How can a binder grip a surface where acidic and other polar side chains surround only a few hydrophobic ones? Each polar group it buries gives up water and needs a suitable partner in return. This is the problem a nanobody (VHH) faces on the strands and loops of a DUF1795 domain-containing protein from Pseudomonas.

Target sequence: MPAEISQKDGLTLTILPCPSGRPGCILVRLTGTALQAEIASEKNSAGDVPQPLEEFFMLAAQLEEGVTQDWLSEGQDLAFSASKDPFFPEGVFLRIYLGSTSDDDCDWQINGSLLLTPPQIALFAEKLKQI

Starting nanobody: EVQLLESGGGEVQPGGSLRLSCAASGFTLGDYSMSWYRQAPGKQREWVSTIHPLGITLYAESVKGRFTISRDNAKNTLYLQMSSLRAEDTAVYYCAKRKGSGGSRYDPDNYYWGQGTLVTVKP

Predicted structure:
């Protein structure tokens, strides 16, 4: 049920439905050897015409050189940016932002990145459709 | 205490340009999503543009290609470069810092607001 994608010897991104079952609510985890972070966020993008999160990843799997695909949640606590590296033509460089968005004083944010292949990303996108 | 002070508004002819600034204090601007909103007389406050800490920018369809959001993290200042201005761009422009996650970007209770700066595009 969770969708999960990893860079070898690097970070793992995991997305799953919120325990509440609230429509559009997702838990997003970024984990590594010395890192464990999780936020609750939503699948809806910011903008007048929402872009489904799985569509962002489908486009990321099909990136042309010099193109950057971006995605930002409605609440802006979750963001992704995908680009091709000209030195690694088989690879897609995925940047990830997770931010604590509480109005309280406990603010934090984490930036991470993964170097992934188009087939990995396409499979991840297919799994996201079921969440 | 979060403080946002907009400046740069004024009168301009159609087709003209203005640059708005928002000086921020009480927080590090580059760590948070920052937005511009506008409100014309008798209308609801309307989202214009957002810049995210990751550098992702978003624009309302009505301003795409004409407005550019940017920031200078060293000066803790947010900018809106407006060009090809039209009469319908006349509004008070507000700098906004998102309070937290979730909720609609159209709900004004989700933001800290500046005082606004008036932009008038003459007919």
């Amino acid at each position: 049920m969770p969708a999960e994608i990893s860079q070898k010897d690097g970070l793992t991104l995991t997305i799953l439905p919120c325990p509440s079952g609230r429509p559009g609510c997702i838990l997003v985890r970024l984990t590594g050897t010395a890192l464990q972070a999780e936020i609750a966020s939503e699948k809806n993008s910011a903008g007048d015409v929402p872009q489904p999160l799985e569509e962002f990843f489908m486009l990321a799997a099909q990136l042309e050189e010099g193109v950057t695909q971006d995605w930002l949640s409605e609440g802006q606590d979750l963001a992704f940016s995908a680009s091709k590296d000209p030195f690694f033509p088989e690879g897609v460089f995925l940047r990830i932002y997770l931010g604590s968005t509480s109005d309280d004083d406990c603010d934090w944010q984490i930036n991470g990145s993964l170097l992934l292949t188009p087939p990995q990303i396409a499979l991840f996108a297919e799994k996201l459709k079921q969440i | 205490e979060v403080q946002l002070l907009e400046s740069g508004g004024g009168e301009v002819q159609p087709g003209g340009s203005l640059r708005l600034s928002c000086a921020a204090s009480g927080f590090t601007l580059g760590d948070y999503s920052m937005s511009w909103y506008r409100q014309a007389p008798g209308k609801q406050r309307e989202w214009v543009s957002t810049i995210h800490p990751l550098g992702i920018t978003l624009y309302a369809e009505s301003v795409k290609g004409r407005f550019t959001i940017s920031r200078d993290n060293a000066k803790n200042t947010l900018y809106l470069q407006m060009s090809s201005l039209r009469a319908e761009d006349t509004a008070v422009y507000y700098c906004a810092k998102r309070k937290g996650s979730g909720g609609s970007r159209y709900d004004p209770d989700n933001y800290y607001w500046g005082q606004g700066t008036l932009v008038t595009v003459k007919p």

Every structure and every effect on binding described here comes from computation, with nothing measured in the laboratory. Residues are numbered sequentially along each chain, without an antibody scheme. Each candidate is made from, and compared with, the best design so far, called the reference.

## Leucine at 56

What happens when I56L moves a side-chain branch in the binder's CDR2? The edit is expected to hurt binding. I56 rests against target D70, whereas the leucine candidate cannot be placed reliably on the target, so its contacts are unknown. Since the two residues are isomers, shape may matter here.

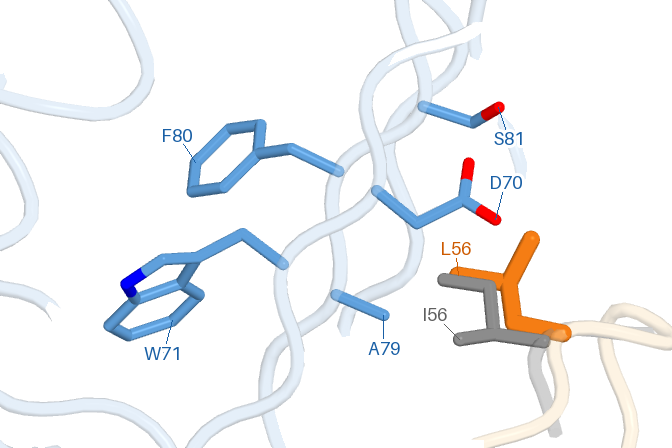
I56L near target D70, W71 and A79, with the old side chain in gray, the new one in orange and target residues in blue. Only one of the repeated predictions is pictured each time, with dashes for its possible hydrogen bonds; only those that persist from model to model count as bonds in the text.

## Tryptophan at 56

How does a large aromatic ring fare at the same position, in I56W? This candidate is expected to be a weaker binder, and its placement is also uncertain. Isoleucine branches close to the backbone, and that compact form may fit beside target D70 better than either replacement.

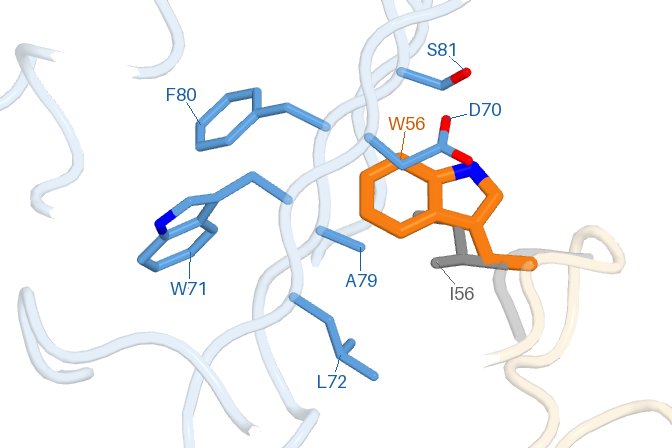
I56W laid onto the earlier design's pose, near target D70, W71 and L72.

## Phenylalanine at 58

What does L58F, further along CDR2, do? It is predicted to diminish binding. Binder L58 meets target A46 and L72, a natural match of aliphatic groups. A rigid ring may be too bulky there, although no dependable model of the new complex is available to show it. The starting design remains the reference.

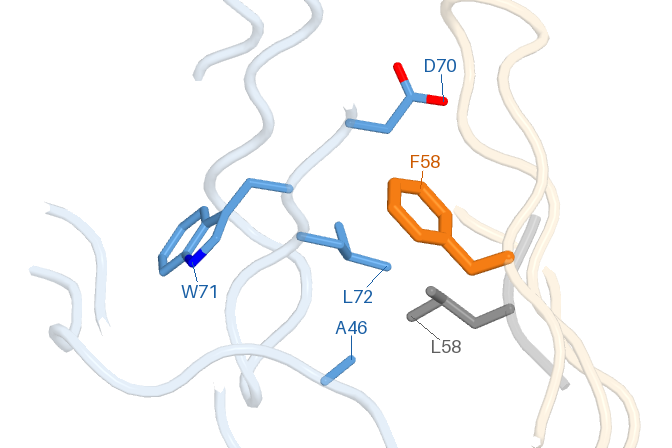
L58F beside target A46, D70, W71 and L72.

## Glutamate at 105

What follows from reversing a charge in CDR3 with R105E? The edit is predicted to boost binding greatly, and this candidate becomes the reference.

Binder R105 forms salt bridges with target D48 and E74, lies against A46 and G47, and hydrogen bonds to the G47 backbone. E105 gives up the salt bridges but keeps the A46 contact and the G47 bond. Elsewhere, binder W47 now meets target D48, binder Y106 bonds to the target G47 backbone, and the backbone of binder D31 bonds to target Q109. Removing arginine may let the wider interface settle, outweighing the lost attraction between charges.

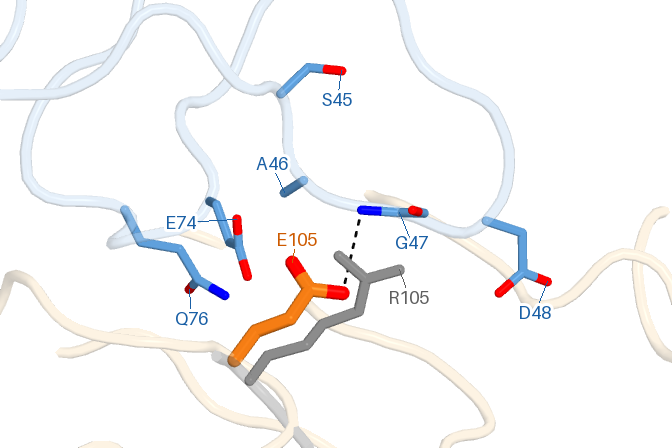
R105E among target A46, G47, D48 and E74.

## Threonine at 33

Does the methyl group added by S33T in CDR1 make a difference? It is expected to hurt. Both serine and threonine touch target Q76 and hydrogen bond to it, so the contacts do not explain the loss.

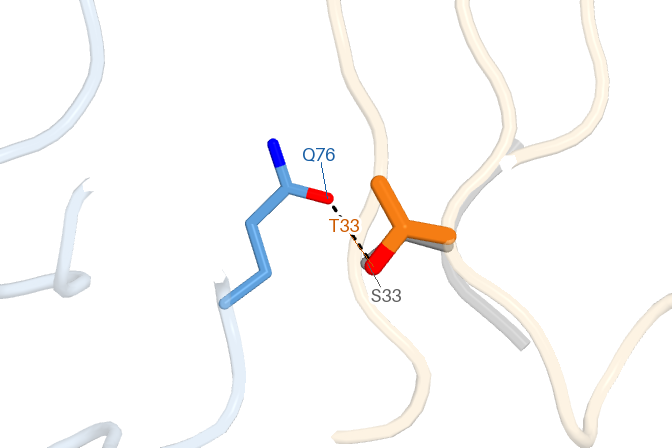
S33T next to target Q76.

## Valine at 105

What if E105V makes this CDR3 position hydrophobic? The result is expected to be a much weaker binder. Glutamate's contact with target A46 and its bond to the G47 backbone disappear, and valine lies against target Q76 instead. A branched side chain with no polar atoms probably suits these polar loops poorly, so E105 stays.

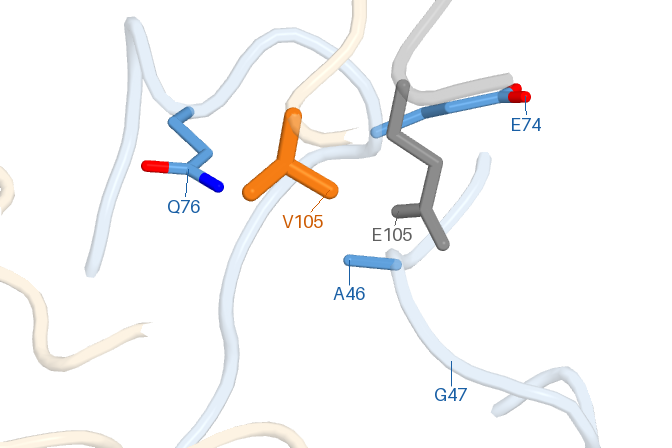
E105V with target A46, G47, E74 and Q76.

## Proline at 101

How does CDR3 respond when S101P ties a side chain back onto the backbone? The edit is expected to help, and it is carried forward alongside E105.

In the reference, binder S101 contacts only target D77. Proline keeps that contact, adds target G99, S100 and C106, and makes a backbone hydrogen bond to T101. Binder R98 also gains a bond to the target G75 backbone, although the bonds from binder S104 to target E74 and from binder Y106 to target G47 are lost. The ring plausibly covers more surface while holding the loop in a useful shape.

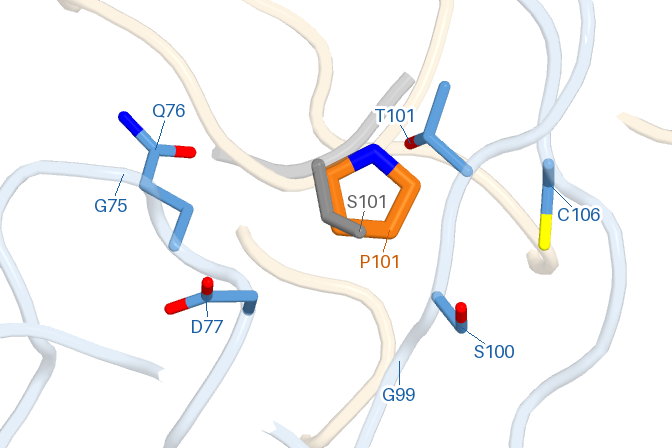
S101P among target D77, G99, S100, T101 and C106.

## Phenylalanine at 32

What comes of removing a hydroxyl from CDR1 with Y32F? This is predicted to diminish binding. Binder Y32 hydrogen bonds to target D105 and leans on C106, while phenylalanine loses both and only grazes target D107. The hydroxyl, a good donor for a carboxylate, seems to hold the ring in place as well.

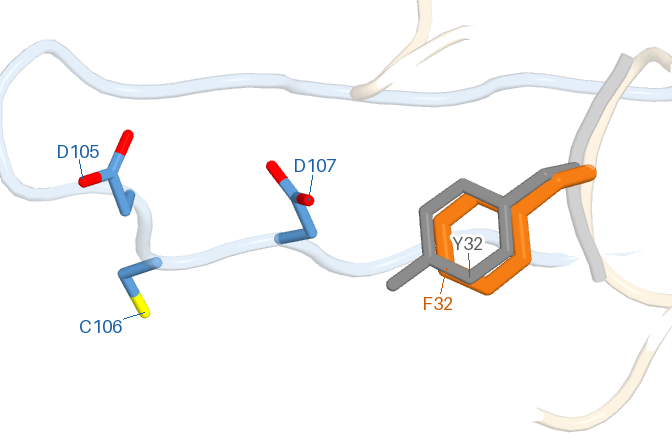
Y32F beside target D105, C106 and D107.

## Serine at 98

What is the effect of shortening a basic CDR3 side chain with R98S? It is expected to hurt badly. Binder R98 lies along target G75 and bonds to its backbone, whereas serine makes no lasting contact. Binder P101 also loses target G99 and S100 and its bond to T101, which suggests that arginine's long reach anchors the neighbouring stretch of loop.

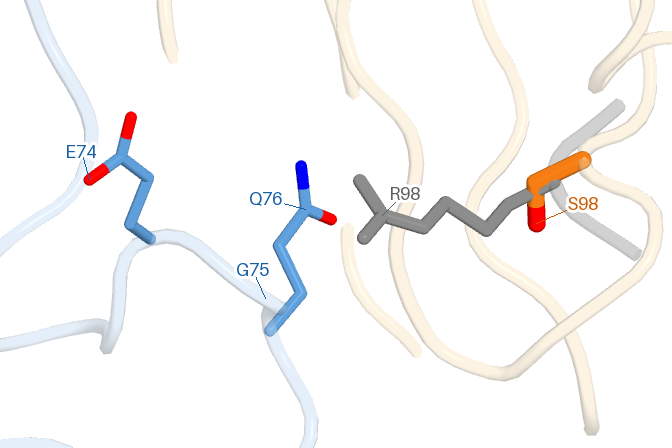
R98S near target E74, G75 and Q76.

## Threonine at 102

What happens when G102T gives a CDR3 glycine a side chain? A much weaker binder is expected. Binder G102 and target G75 share a hydrogen bond between their backbones, but threonine merely brushes target G75, D77 and T101. Binder P101 loses its bond to target T101, and binder E105 its contact with target E74. Such a close approach probably depends on glycine's small size or its unusual range of backbone angles.

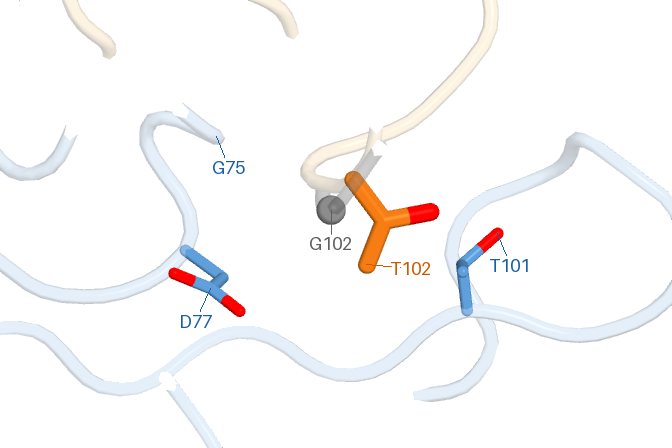
G102T with target G75, D77 and T101.

## Serine at 105

How does a small, neutral side chain do in CDR3, with E105S? This candidate is expected to be a stronger binder, and it becomes the reference, with P101 retained.

Glutamate touches target A46 and E74 and bonds to the G47 backbone. Serine exchanges these for hydrogen bonds to both the backbone and the side chain of target E74. The likely gain is that an acid next to another acid gives way to a hydroxyl that can partner it.

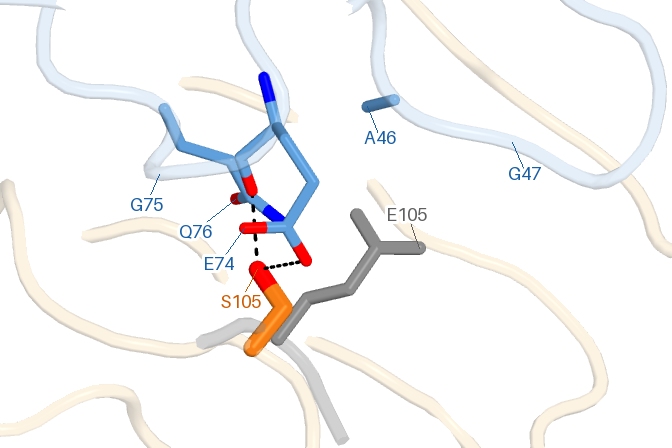
E105S among target A46, G47, E74 and G75.

## Arginine at 105

With proline now in the loop, what does restoring arginine through S105R do? It is predicted to diminish binding sharply. Serine's hydrogen bonds to target E74 are replaced by a salt bridge to that residue and a contact with target A46, while binder K99 loses touch with target D104. Arginine thus fares poorly with either serine or proline at 101, perhaps because its bulk displaces other parts of the binder.

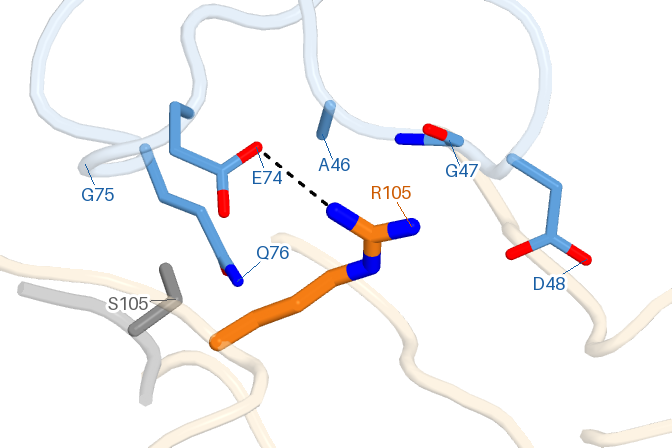
S105R near target A46, G47, D48 and E74.

## Asparagine at 99

What if K99N trades a CDR3 lysine for a short amide? The edit is expected to hurt. Binder K99 rests against target D104, whereas asparagine only skims target D104, D105 and C106. Both length and positive charge may suit this acidic patch, but the edit changes them together and cannot separate them.

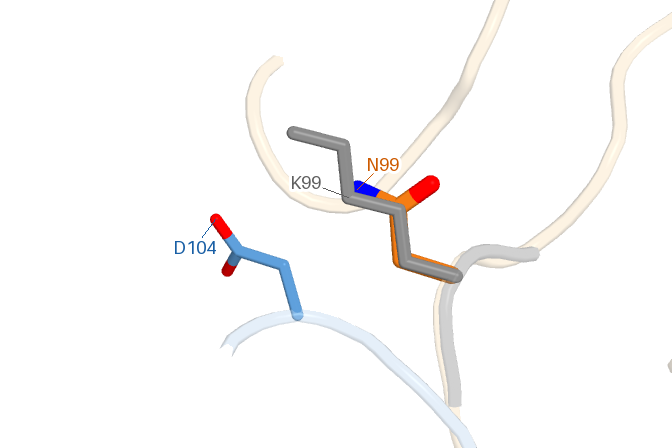
K99N next to target D104.

## Glutamate at 31

Does lengthening a CDR1 acid with D31E matter? Predicted binding is essentially unchanged, and the reference keeps D31. Either residue bonds to target Q109 through its own backbone, which may be why side-chain length counts for little. A new contact between binder Y106 and target E74 brings no clear benefit.

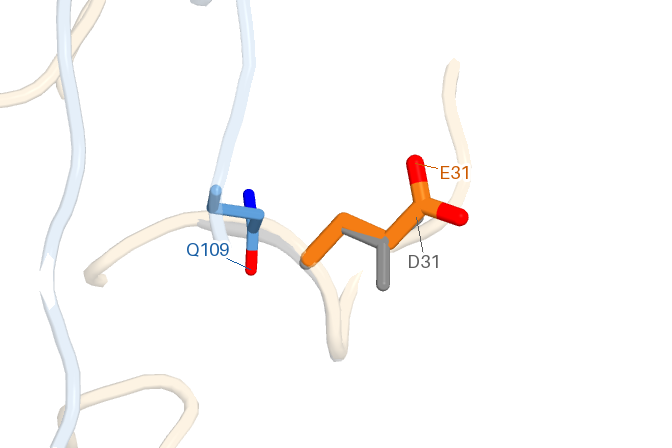
D31E beside target Q109.

## Histidine at 33

How does an imidazole ring fare in CDR1, with S33H? This candidate is expected to be a far weaker binder. Binder S33 hydrogen bonds to target Q76, but with histidine no trustworthy arrangement of the complex emerges. Taken with the milder loss for threonine, this suggests that room is limited here.

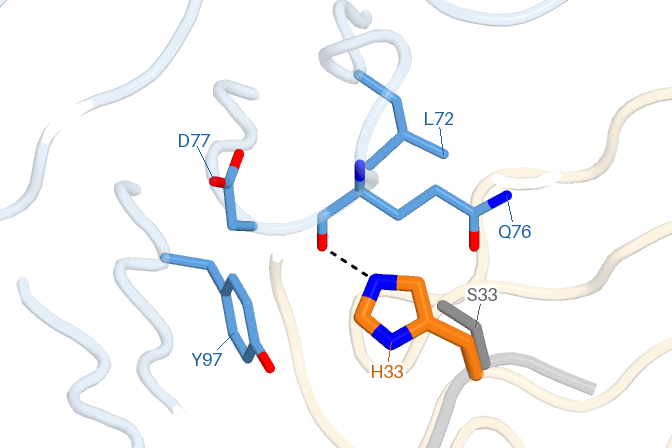
S33H among target L72, Q76, D77 and Y97.

## What the target asks of a binder

The best design overall carries S101P + R105S relative to the start. It is expected to be a much stronger binder than the starting nanobody, and its interface is modelled with confidence.

Final nanobody: EVQLLESGGGEVQPGGSLRLSCAASGFTLGDYSMSWYRQAPGKQREWVSTIHPLGITLYAESVKGRFTISRDNAKNTLYLQMSSLRAEDTAVYYCAKRKGPGGSSYDPDNYYWGQGTLVTVKP

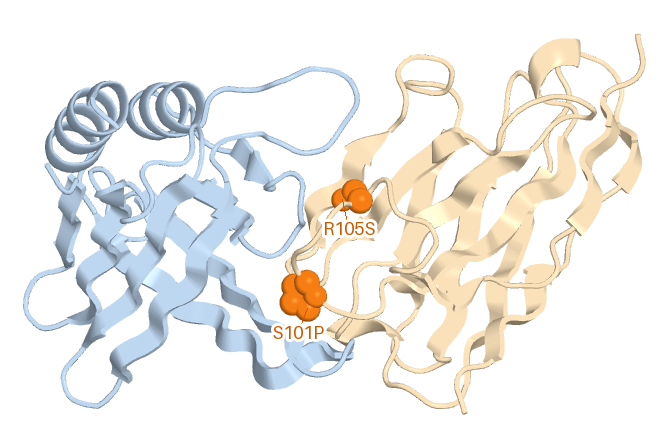
The whole final complex, with the target in pale blue, the binder in pale orange and the side chains changed by S101P + R105S as orange spheres.

The predictions favor a CDR3 that fits closely against the target loop from E74 to D77. Binder R98 and G102 hold the target G75 backbone, P101 spreads its ring between target D77 and the neighbouring strands, S105 offers a small hydroxyl to target E74, and K99 reaches target D104. In CDR1, they favor tyrosine at 32 for target D105 and serine at 33 for target Q76, while either acid serves at 31. In CDR2, they favor the aliphatic I56 against target D70 and L58 against target A46 and L72. Binder H52, P53 and L54 gather around target Y97, although no edit tests them.

The predictions disfavor larger side chains at 33 and 102, aromatic rings at 56 and 58, leucine at 56, loss of the hydroxyl at 32, short neutral replacements at 98 and 99, and arginine or valine at 105. Although the site is acidic, they reward positive charge only in particular places, and otherwise favor close fit and well-placed hydrogen bonds.